The binder covers a patch of strands and adjoining loops on its target, a 2Fe-2S iron-sulfur cluster binding domain-containing protein. This surface mixes small nonpolar residues with histidines and charged side chains.

Target sequence: MAESGKLHAASLAPSGRGFAAPAEQTLLLSALAAGIALPHACRNGTCRSCLRPLHEGAVTYRIEWPGLLPEERASGAWVLPCVAYPCSDVVLGD

The binder is an antibody Fv with heavy (HC) and light (LC) chains, each numbered sequentially rather than by an antibody scheme.

Starting sequences: VH: QVQLVQSGAEVKKPGASVKVSCKAFGYTFTTRGIHWVRQAPGQGLEWVGWISPRDGATNYAQKFQGRVTMTRDTSISTAYMELSRLRSDDTAVYYCARLTGFREPEDIWGQGTMVTVSS VL: DIQMTQSPSSVSASVGDRVTIACRASESIDLFLNWYQQRPGKAPQLLIYAASSLGSGVPSRFSGSGSGTDFTLTINSLQPEDFATYYCQQSFRGPWTFGGGTKLEIK

This is the structural model for those sequences.
Amino acid sequence: MAESGKLHAASLAPSGRGFAAPAEQTLLLSALAAGIALPHACRNGTCRSCLRPLHEGAVTYRIEWPGLLPEERASGAWVLPCVAYPCSDVVLGD
Amino acid sequence: QVQLVQSGAEVKKPGASVKVSCKAFGYTFTTRGIHWVRQAPGQGLEWVGWISPRDGATNYAQKFQGRVTMTRDTSISTAYMELSRLRSDDTAVYYCARLTGFREPEDIWGQGTMVTVSS
Amino acid sequence: DIQMTQSPSSVSASVGDRVTIACRASESIDLFLNWYQQRPGKAPQLLIYAASSLGSGVPSRFSGSGSGTDFTLTINSLQPEDFATYYCQQSFRGPWTFGGGTKLEIK
């Protein structure tokens, strides 16, 4: 089953702002396309400026070394939207 | 099988509080959010709020802000909704549910908990 | 908040009929529209998600369409078990909101 072109719901909590999040686009780009600025976003995943909670859902990374600590990545509770692709509907921290 | 099982019916007086429990079975509790939806007798569905079992983050409908508190205990796979300063128009069936945002073909609803507020 | 308006509030129909129910959002919700069926005395159950995708186990006589602000649920060839109340619900932005419901009654 192809996941390309699949659309997920993304939202922020507690603010409740939502945006469409294609599986083939990073969460940062999807938020920007919806007019939602995620503060301090880096675009390459190394500076951790975009680090925030992943309250619900799952993401994947297409780079080998995202700027997450091993425990952050293993827990599934943190996300770098600038390099994360949604695998499900997601809820991010504000 | 996946299911959500709620605590039993409650009868309360105005001004009291009620705490409804919702226990998850058959899936990993922390993977999906729990929504609370109520339905007054003969009326439509009204979203109350949502909690992430993963980290306890919440989002409440504005109407309930300040009166509702949602919590969870991951050790027993249970979510809770507490509604305070009850009034007669809070009389409703309260559902917990694992709802679909966009990609999940199946939702799961608890059986509902009737909360009756009367003097 | 995104307001969801359903029409009609009720409809009478016969087994075998085709019924169409409308739902309008107060602002664009893209495809983030779910439909629920609630039979008397039961919890609601997902019918359609993502505007047009059938929920698990839902018969093909149900279909959904629309995007943006205007959405439609269609039931072809009504069966006796389809007499229930139907709700649309947006999942685009919190708070999630439901339409007022459409009660489908046997004529």
């Amino acid at each position: 089953m192809a996941e390309s072109g699949k659309l997920h719901a993304a939202s922020l909590a507690p603010s409740g702002r939502g945006f469409a999040a294609p599986a083939e686009q990073t969460l940062l780009l999807s938020a920007l396309a919806a007019g939602i600025a995620l503060p301090h976003a880096c675009r390459n995943g190394t500076c951790r400026s975009c680090l925030r909670p992943l309250h619900e859902g799952a993401v994947t990374y297409r780079i080998e070394w995202p700027g997450l600590l091993p425990e952050e990545r293993a827990s599934g509770a943190w996300v770098l939207p600038c390099v994360a692709y949604p695998c499900s509907d997601v809820v991010l921290g504000d | 099988q996946v299911q959500l099982v709620q605590s039993g019916a409650e009868v309360k007086k105005p001004g009291a509080s009620v705490k409804v429990s919702c226990k998850a079975f058959g899936y990993t509790f922390t993977t999906r959010g729990i929504h609370w939806v109520r339905q007054a007798p003969g009326q439509g569905l009204e979203w109350v709020g949502w909690i992430s079992p993963r980290d306890g983050a919440t989002n409440y409908a504005q109407k309930f802000q300040g009166r509702v508190t949602m919590t969870r205990d991951t050790s027993i796979s249970t979510a809770y909704m507490e509604l305070s300063r009850l009034r007669s128009d809070d009389t409703a069936v309260y559902y917990c549910a694992r709802l679909t945002g966009f990609r999940e073909p199946e939702d799961i609803w608890g059986q509902g908990t009737m909360v009756t507020v009367s003097s | 908040d995104i307001q969801m308006t359903q029409s009609p509030s009720s409809v009478s129909a016969s087994v075998g009929d085709r019924v169409t129910i409308a739902c309008r959002a107060s602002e664009s919700i893209d495809l983030f529209l779910n439909w629920y069926q609630q039979r008397p005395g039961k919890a609601p159950q997902l019918l359609i998600y993502a505007a047009s995708s059938l929920g698990s186990g839902v018969p093909s006589r149900f279909s959904g369409s629309g995007s943006g602000t205007d959405f439609t649920l269609t039931i072809n060839s009504l069966q006796p078990e389809d007499f229930a109340t139907y709700y649309c619900q947006q999942s685009f932005r919190g708070p999630w909101t439901f339409g007022g419901g459409t009660k489908l009654e046997i004529k």

All structures and outcomes described here are predictions, and none rests on a measurement. Each design is compared with the template, the best sequence so far, beginning with the starting Fv.

## Design 1: HC position 50

With HC Trp50→Ser, computed binding goes down. In the template, the indole lies against target Ala13, His55 and Val91 and hydrogen-bonds to target Glu56. The mutant has no reliable model, but serine is probably too small to fill either role.

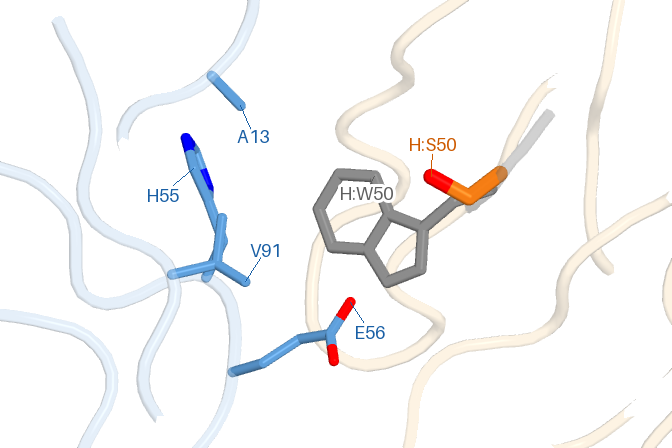
HC Trp50→Ser, with the old side chain in gray, the new one in orange, and target Ala13, His55, Glu56 and Val91 in blue. These views use one predicted model apiece and draw its polar contacts as dashes; the description keeps to bonds found in a majority of the models.

## Design 2: HC position 54

HC Arg54→Leu sends computed binding sharply down. The arginine hydrogen-bonds to the backbone of target Leu54, Gly57 and Gly76 and rests against Ala77. Leucine's side chain cannot donate such bonds, a likely cause, although its placement is uncertain.

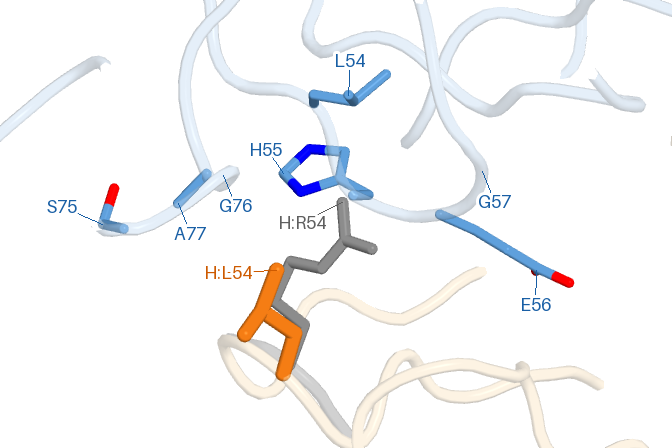
HC Arg54→Leu beside target Leu54, Gly57, Gly76 and Ala77.

## Design 3: HC position 54 and LC position 94

Pairing HC Arg54→Phe with LC Gly94→Ile also takes computed binding far down. Phenylalanine lacks arginine's donors, while isoleucine adds bulk where the LC backbone bonds to target Gly16. No dependable structure emerges, and the two effects cannot be separated.

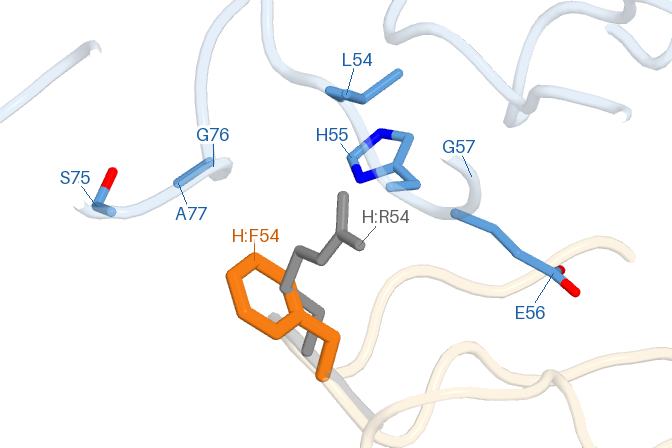
HC Arg54→Phe with target Leu54 to Gly57 and Ser75 to Ala77.

## Design 4: HC position 52

After HC Ser52→Asp, computed binding drops steeply. The serine sits against target His55 and hydrogen-bonds to its backbone. A larger, charged group may fit poorly here, especially near target Glu56, but the mutant complex is too uncertain to show this.

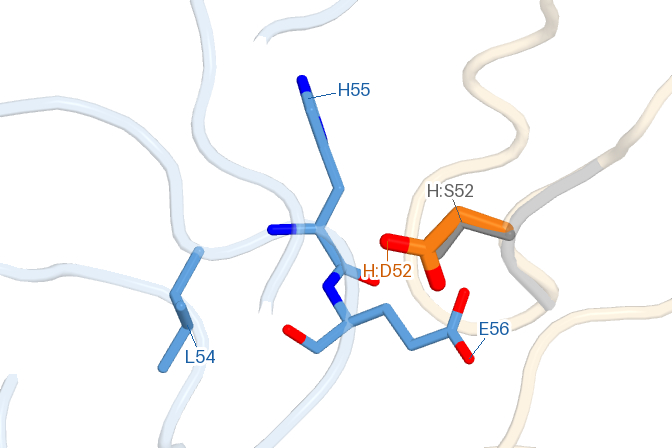
HC Ser52→Asp laid onto the template's pose, with target Leu54, His55 and Glu56.

## Design 5: HC positions 54 and 103

Together, HC Arg54→Phe and HC Arg103→Gly bring computed binding down by a large margin. The first removes the side chain that bonds to the target's loop backbone, and the second removes one lying against target Lys6 and His8. The result resembles the other HC Arg54 replacements, but neither mutation is isolated and the binding geometry is unresolved.

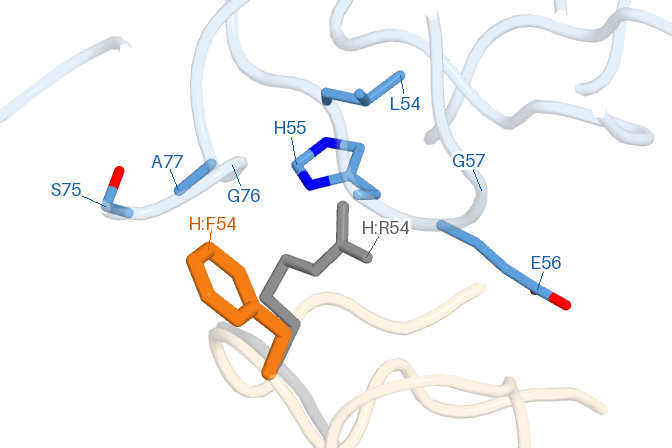
HC Arg54→Phe overlaid on the template's pose, near target Leu54, Gly57 and Gly76.

## Design 6: HC position 32

HC Arg32→Leu moves computed binding down. The template's arginine forms a salt bridge with target Glu56, which leucine cannot make. That loss is a plausible explanation, though there is no trustworthy model of the mutant.

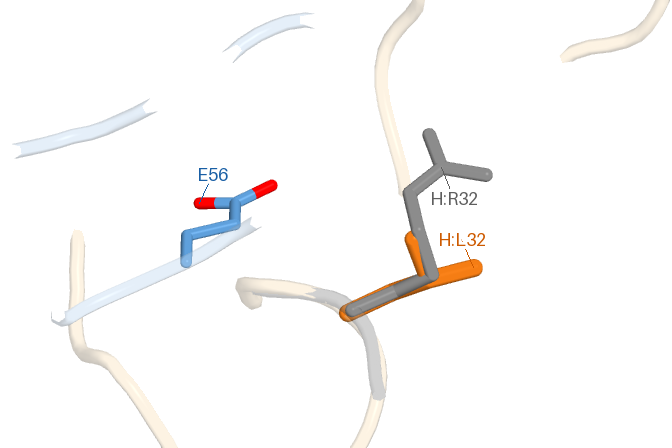
HC Arg32→Leu and target Glu56.

## Design 7: HC position 55 and LC position 32

When HC Asp55→Val accompanies LC Phe32→Tyr, computed binding goes far down. Valine cannot keep the aspartate's hydrogen bond to target His55, and tyrosine adds a hydroxyl to a ring that contacts target Leu7, His8, Ala9 and Ala20. Either could be costly, and the complex is not predicted with confidence.

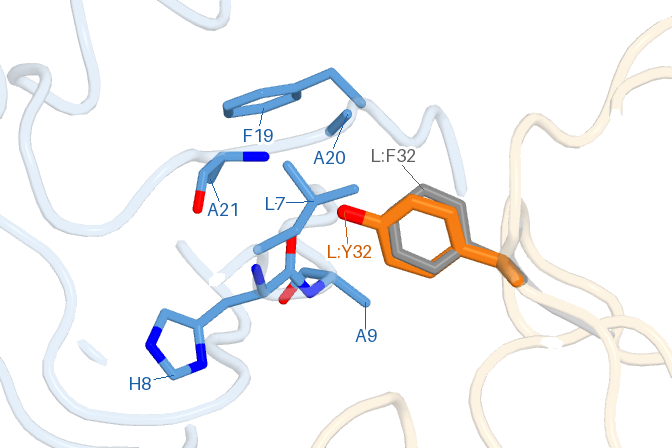
LC Phe32→Tyr laid onto the template's pose, with target Leu7, His8, Ala9 and Ala20.

## Design 8: HC position 55

With HC Asp55→His, computed binding falls. The new ring touches target Pro53, His55 and Ala77 and bonds to the Ala77 backbone, but gives up the aspartate's hydrogen bond to target His55. Although HC Ser52 gains a bond to that histidine, the LC loses packing on target Leu7, His8 and Gly18, suggesting a shifted fit. The starting Fv remains the template.

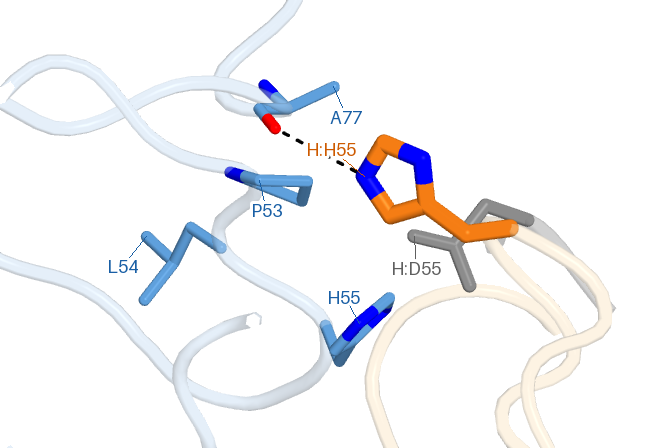
HC Asp55→His among target Pro53, Leu54, His55 and Ala77.

## Design 9: HC position 103

HC Arg103→Ser sends computed binding sharply up. Arginine lies against target Lys6 and His8, placing its positive charge near the lysine's. Serine instead hydrogen-bonds to target His8 and Asp89, and its backbone also bonds to Asp89. Relief of repulsion and a better polar fit probably outweigh the lost contact between LC Phe32 and target Leu7. This design becomes the template.

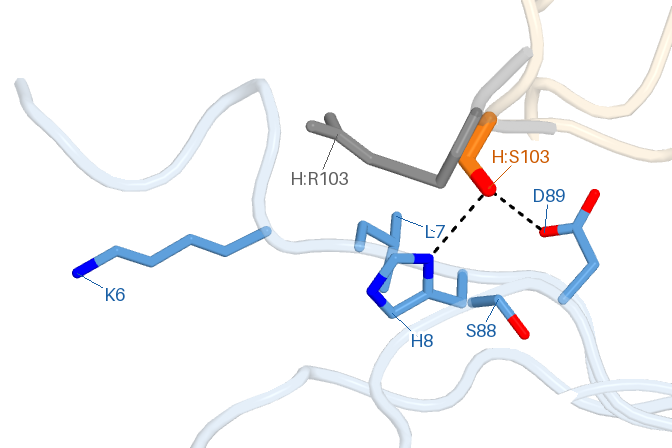
HC Arg103→Ser with target Lys6, His8 and Asp89.

## Design 10: LC position 32

LC Phe32→Arg leaves computed binding about level. Ring contacts with target His8, Ala9 and Ala20 give way to packing on Ala9 and Gly18 and hydrogen bonds to the Ala10 and Phe19 backbone. These, with gains and losses elsewhere, appear to balance out. The template keeps phenylalanine.

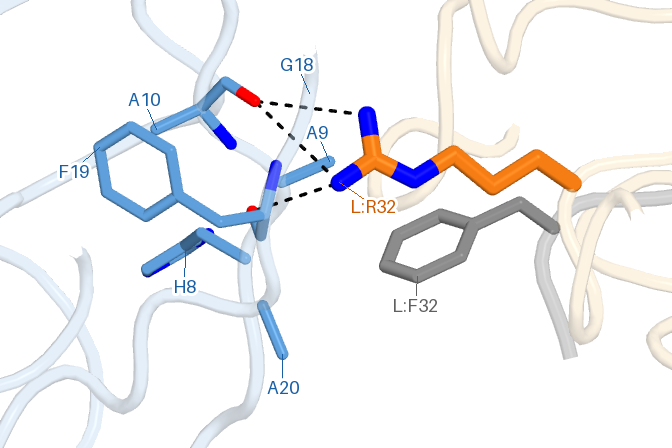
LC Phe32→Arg beside target His8 to Ala10 and Gly18 to Ala20.

## Design 11: LC position 93

With LC Arg93→Asn, computed binding goes up. The arginine leans on target Arg17, whereas asparagine hydrogen-bonds to the backbone of target Gly18. A short, neutral amide may suit this spot better than a second positive side chain. The mutation joins HC Ser103 in the template.

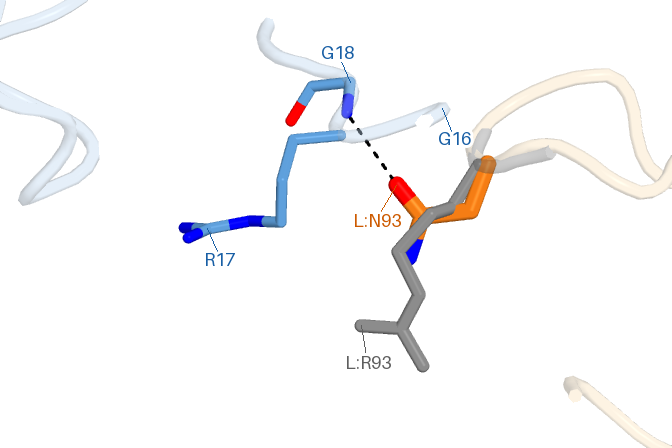
LC Arg93→Asn with target Gly16, Arg17 and Gly18.

## Design 12: LC position 94

After LC Gly94→Tyr, computed binding is essentially unchanged. Tyrosine keeps the backbone bond to target Gly16 and adds packing there. LC Phe92 gains a backbone bond to target Gly18, but LC Asn93 loses its own, and contacts with target Ala20 and Asp89 lapse, perhaps offsetting the gains. The template stays as it is.

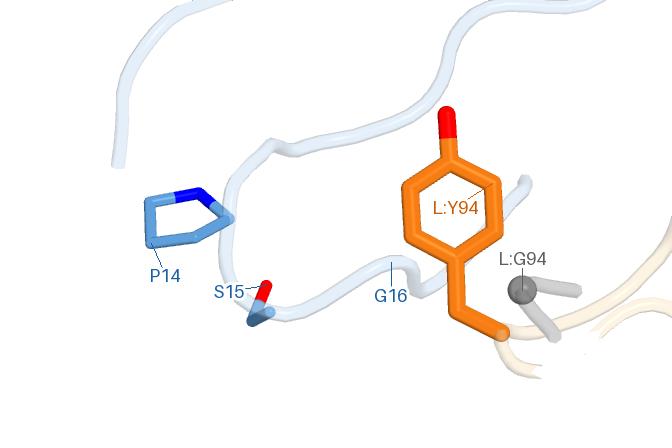
LC Gly94→Tyr next to target Pro14, Ser15 and Gly16.

## Design 13: HC position 58

HC Thr58→Ser makes no appreciable difference to computed binding. Both residues only graze target Pro14, so threonine's extra methyl group probably matters little. The mutation is not carried forward.

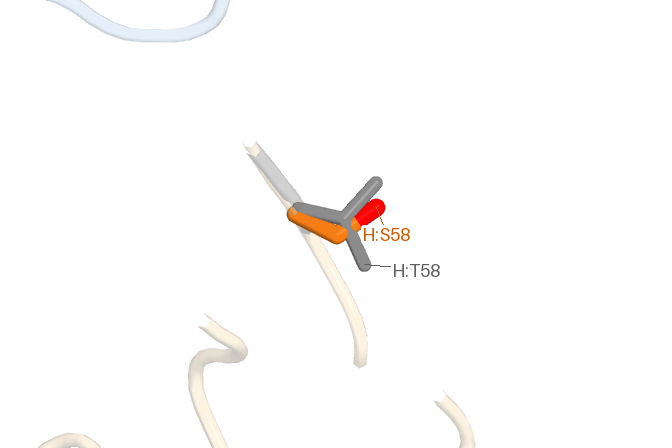
HC Thr58→Ser, with no target residue close enough to be drawn.

## Design 14: HC position 102

With HC Phe102→Trp, computed binding holds about steady. Both residues cover target Leu7, His8 and Ala9 and bond to Asp89 through their backbone. The indole also reaches target Ala20, but neighbouring contacts rearrange, and LC Phe32 leaves target Ala9. The larger ring seems to redistribute packing, and the template retains phenylalanine.

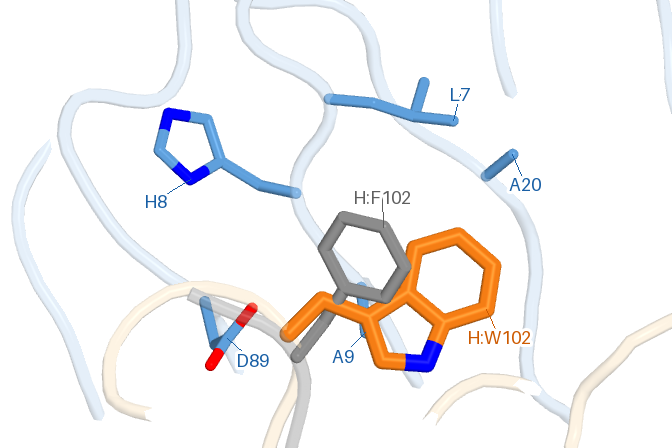
HC Phe102→Trp with target Leu7, His8, Ala9, Ala20 and Asp89.

## Design 15: HC position 52

HC Ser52→Thr takes computed binding down. Threonine still touches target His55 but no longer bonds to its backbone. HC Trp50 also loses its packing on target Ala13 and His55 and its bond to Glu56, suggesting that even an added methyl group crowds this site. Serine stays in the template.

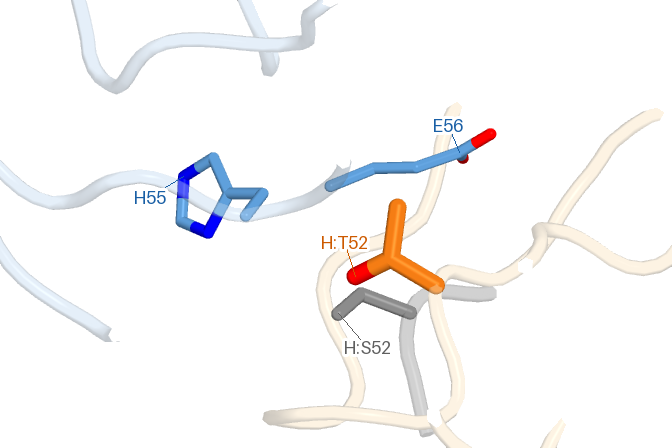
HC Ser52→Thr beside target His55 and Glu56.

## Design 16: HC position 104 and LC position 94

Combining HC Glu104→Asp with LC Gly94→Tyr moves computed binding up. The tyrosine rests on target Pro14 and Gly16 without the former backbone bond, while either acid only brushes target Asp89. HC Thr31 gains a backbone bond to target Gly57, and HC Phe102 and Ser103 reach target Ala20 and Ser88, respectively. Some other packing is lost, as is the HC Arg32 salt bridge.

Since the tyrosine alone is neutral in design 12, HC Asp104 appears to contribute, by itself or jointly with it, although its own contacts do not explain how. Both mutations are kept.

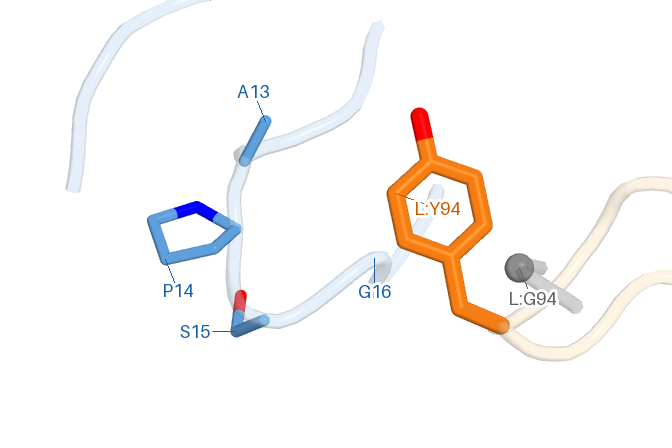
LC Gly94→Tyr with target Ala13, Pro14, Ser15 and Gly16.

## The resulting binder

Design 16 is the best overall, with a confidently modelled interface and computed binding far above that of the starting Fv. It carries HC Arg103→Ser, HC Glu104→Asp, LC Arg93→Asn and LC Gly94→Tyr.

Final sequences: VH: QVQLVQSGAEVKKPGASVKVSCKAFGYTFTTRGIHWVRQAPGQGLEWVGWISPRDGATNYAQKFQGRVTMTRDTSISTAYMELSRLRSDDTAVYYCARLTGFSDPEDIWGQGTMVTVSS VL: DIQMTQSPSSVSASVGDRVTIACRASESIDLFLNWYQQRPGKAPQLLIYAASSLGSGVPSRFSGSGSGTDFTLTINSLQPEDFATYYCQQSFNYPWTFGGGTKLEIK

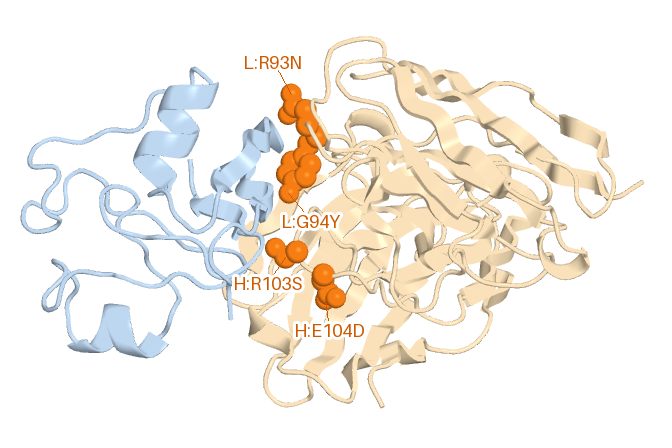
The final complex, with the target in pale blue, the binder in pale orange and the side chains that differ from the start as orange spheres.

## What the target wants

Around target His55 and Glu56, the predictions favor a closely fitted set of HC residues: a large aromatic donor at Trp50, a small hydroxyl at Ser52, a long donor to the target backbone at Arg54, and an acceptor at Asp55. HC Arg32 is preferred to leucine, although its salt bridge is absent from the final model.

Near target Lys6 and Arg17, the predictions favor short, neutral hydrogen-bonding residues, namely HC Ser103 and LC Asn93. The target strand from Leu7 to Ala9 is more tolerant, accepting phenylalanine or tryptophan at HC 102 and phenylalanine or arginine at LC 32. LC Tyr94 is favored when paired with HC Asp104.

The choices to avoid, by these predictions, are arginine beside the target's positive residues, added bulk or negative charge at HC 52, a much smaller residue at HC 50, and hydrophobic replacements for HC Arg54.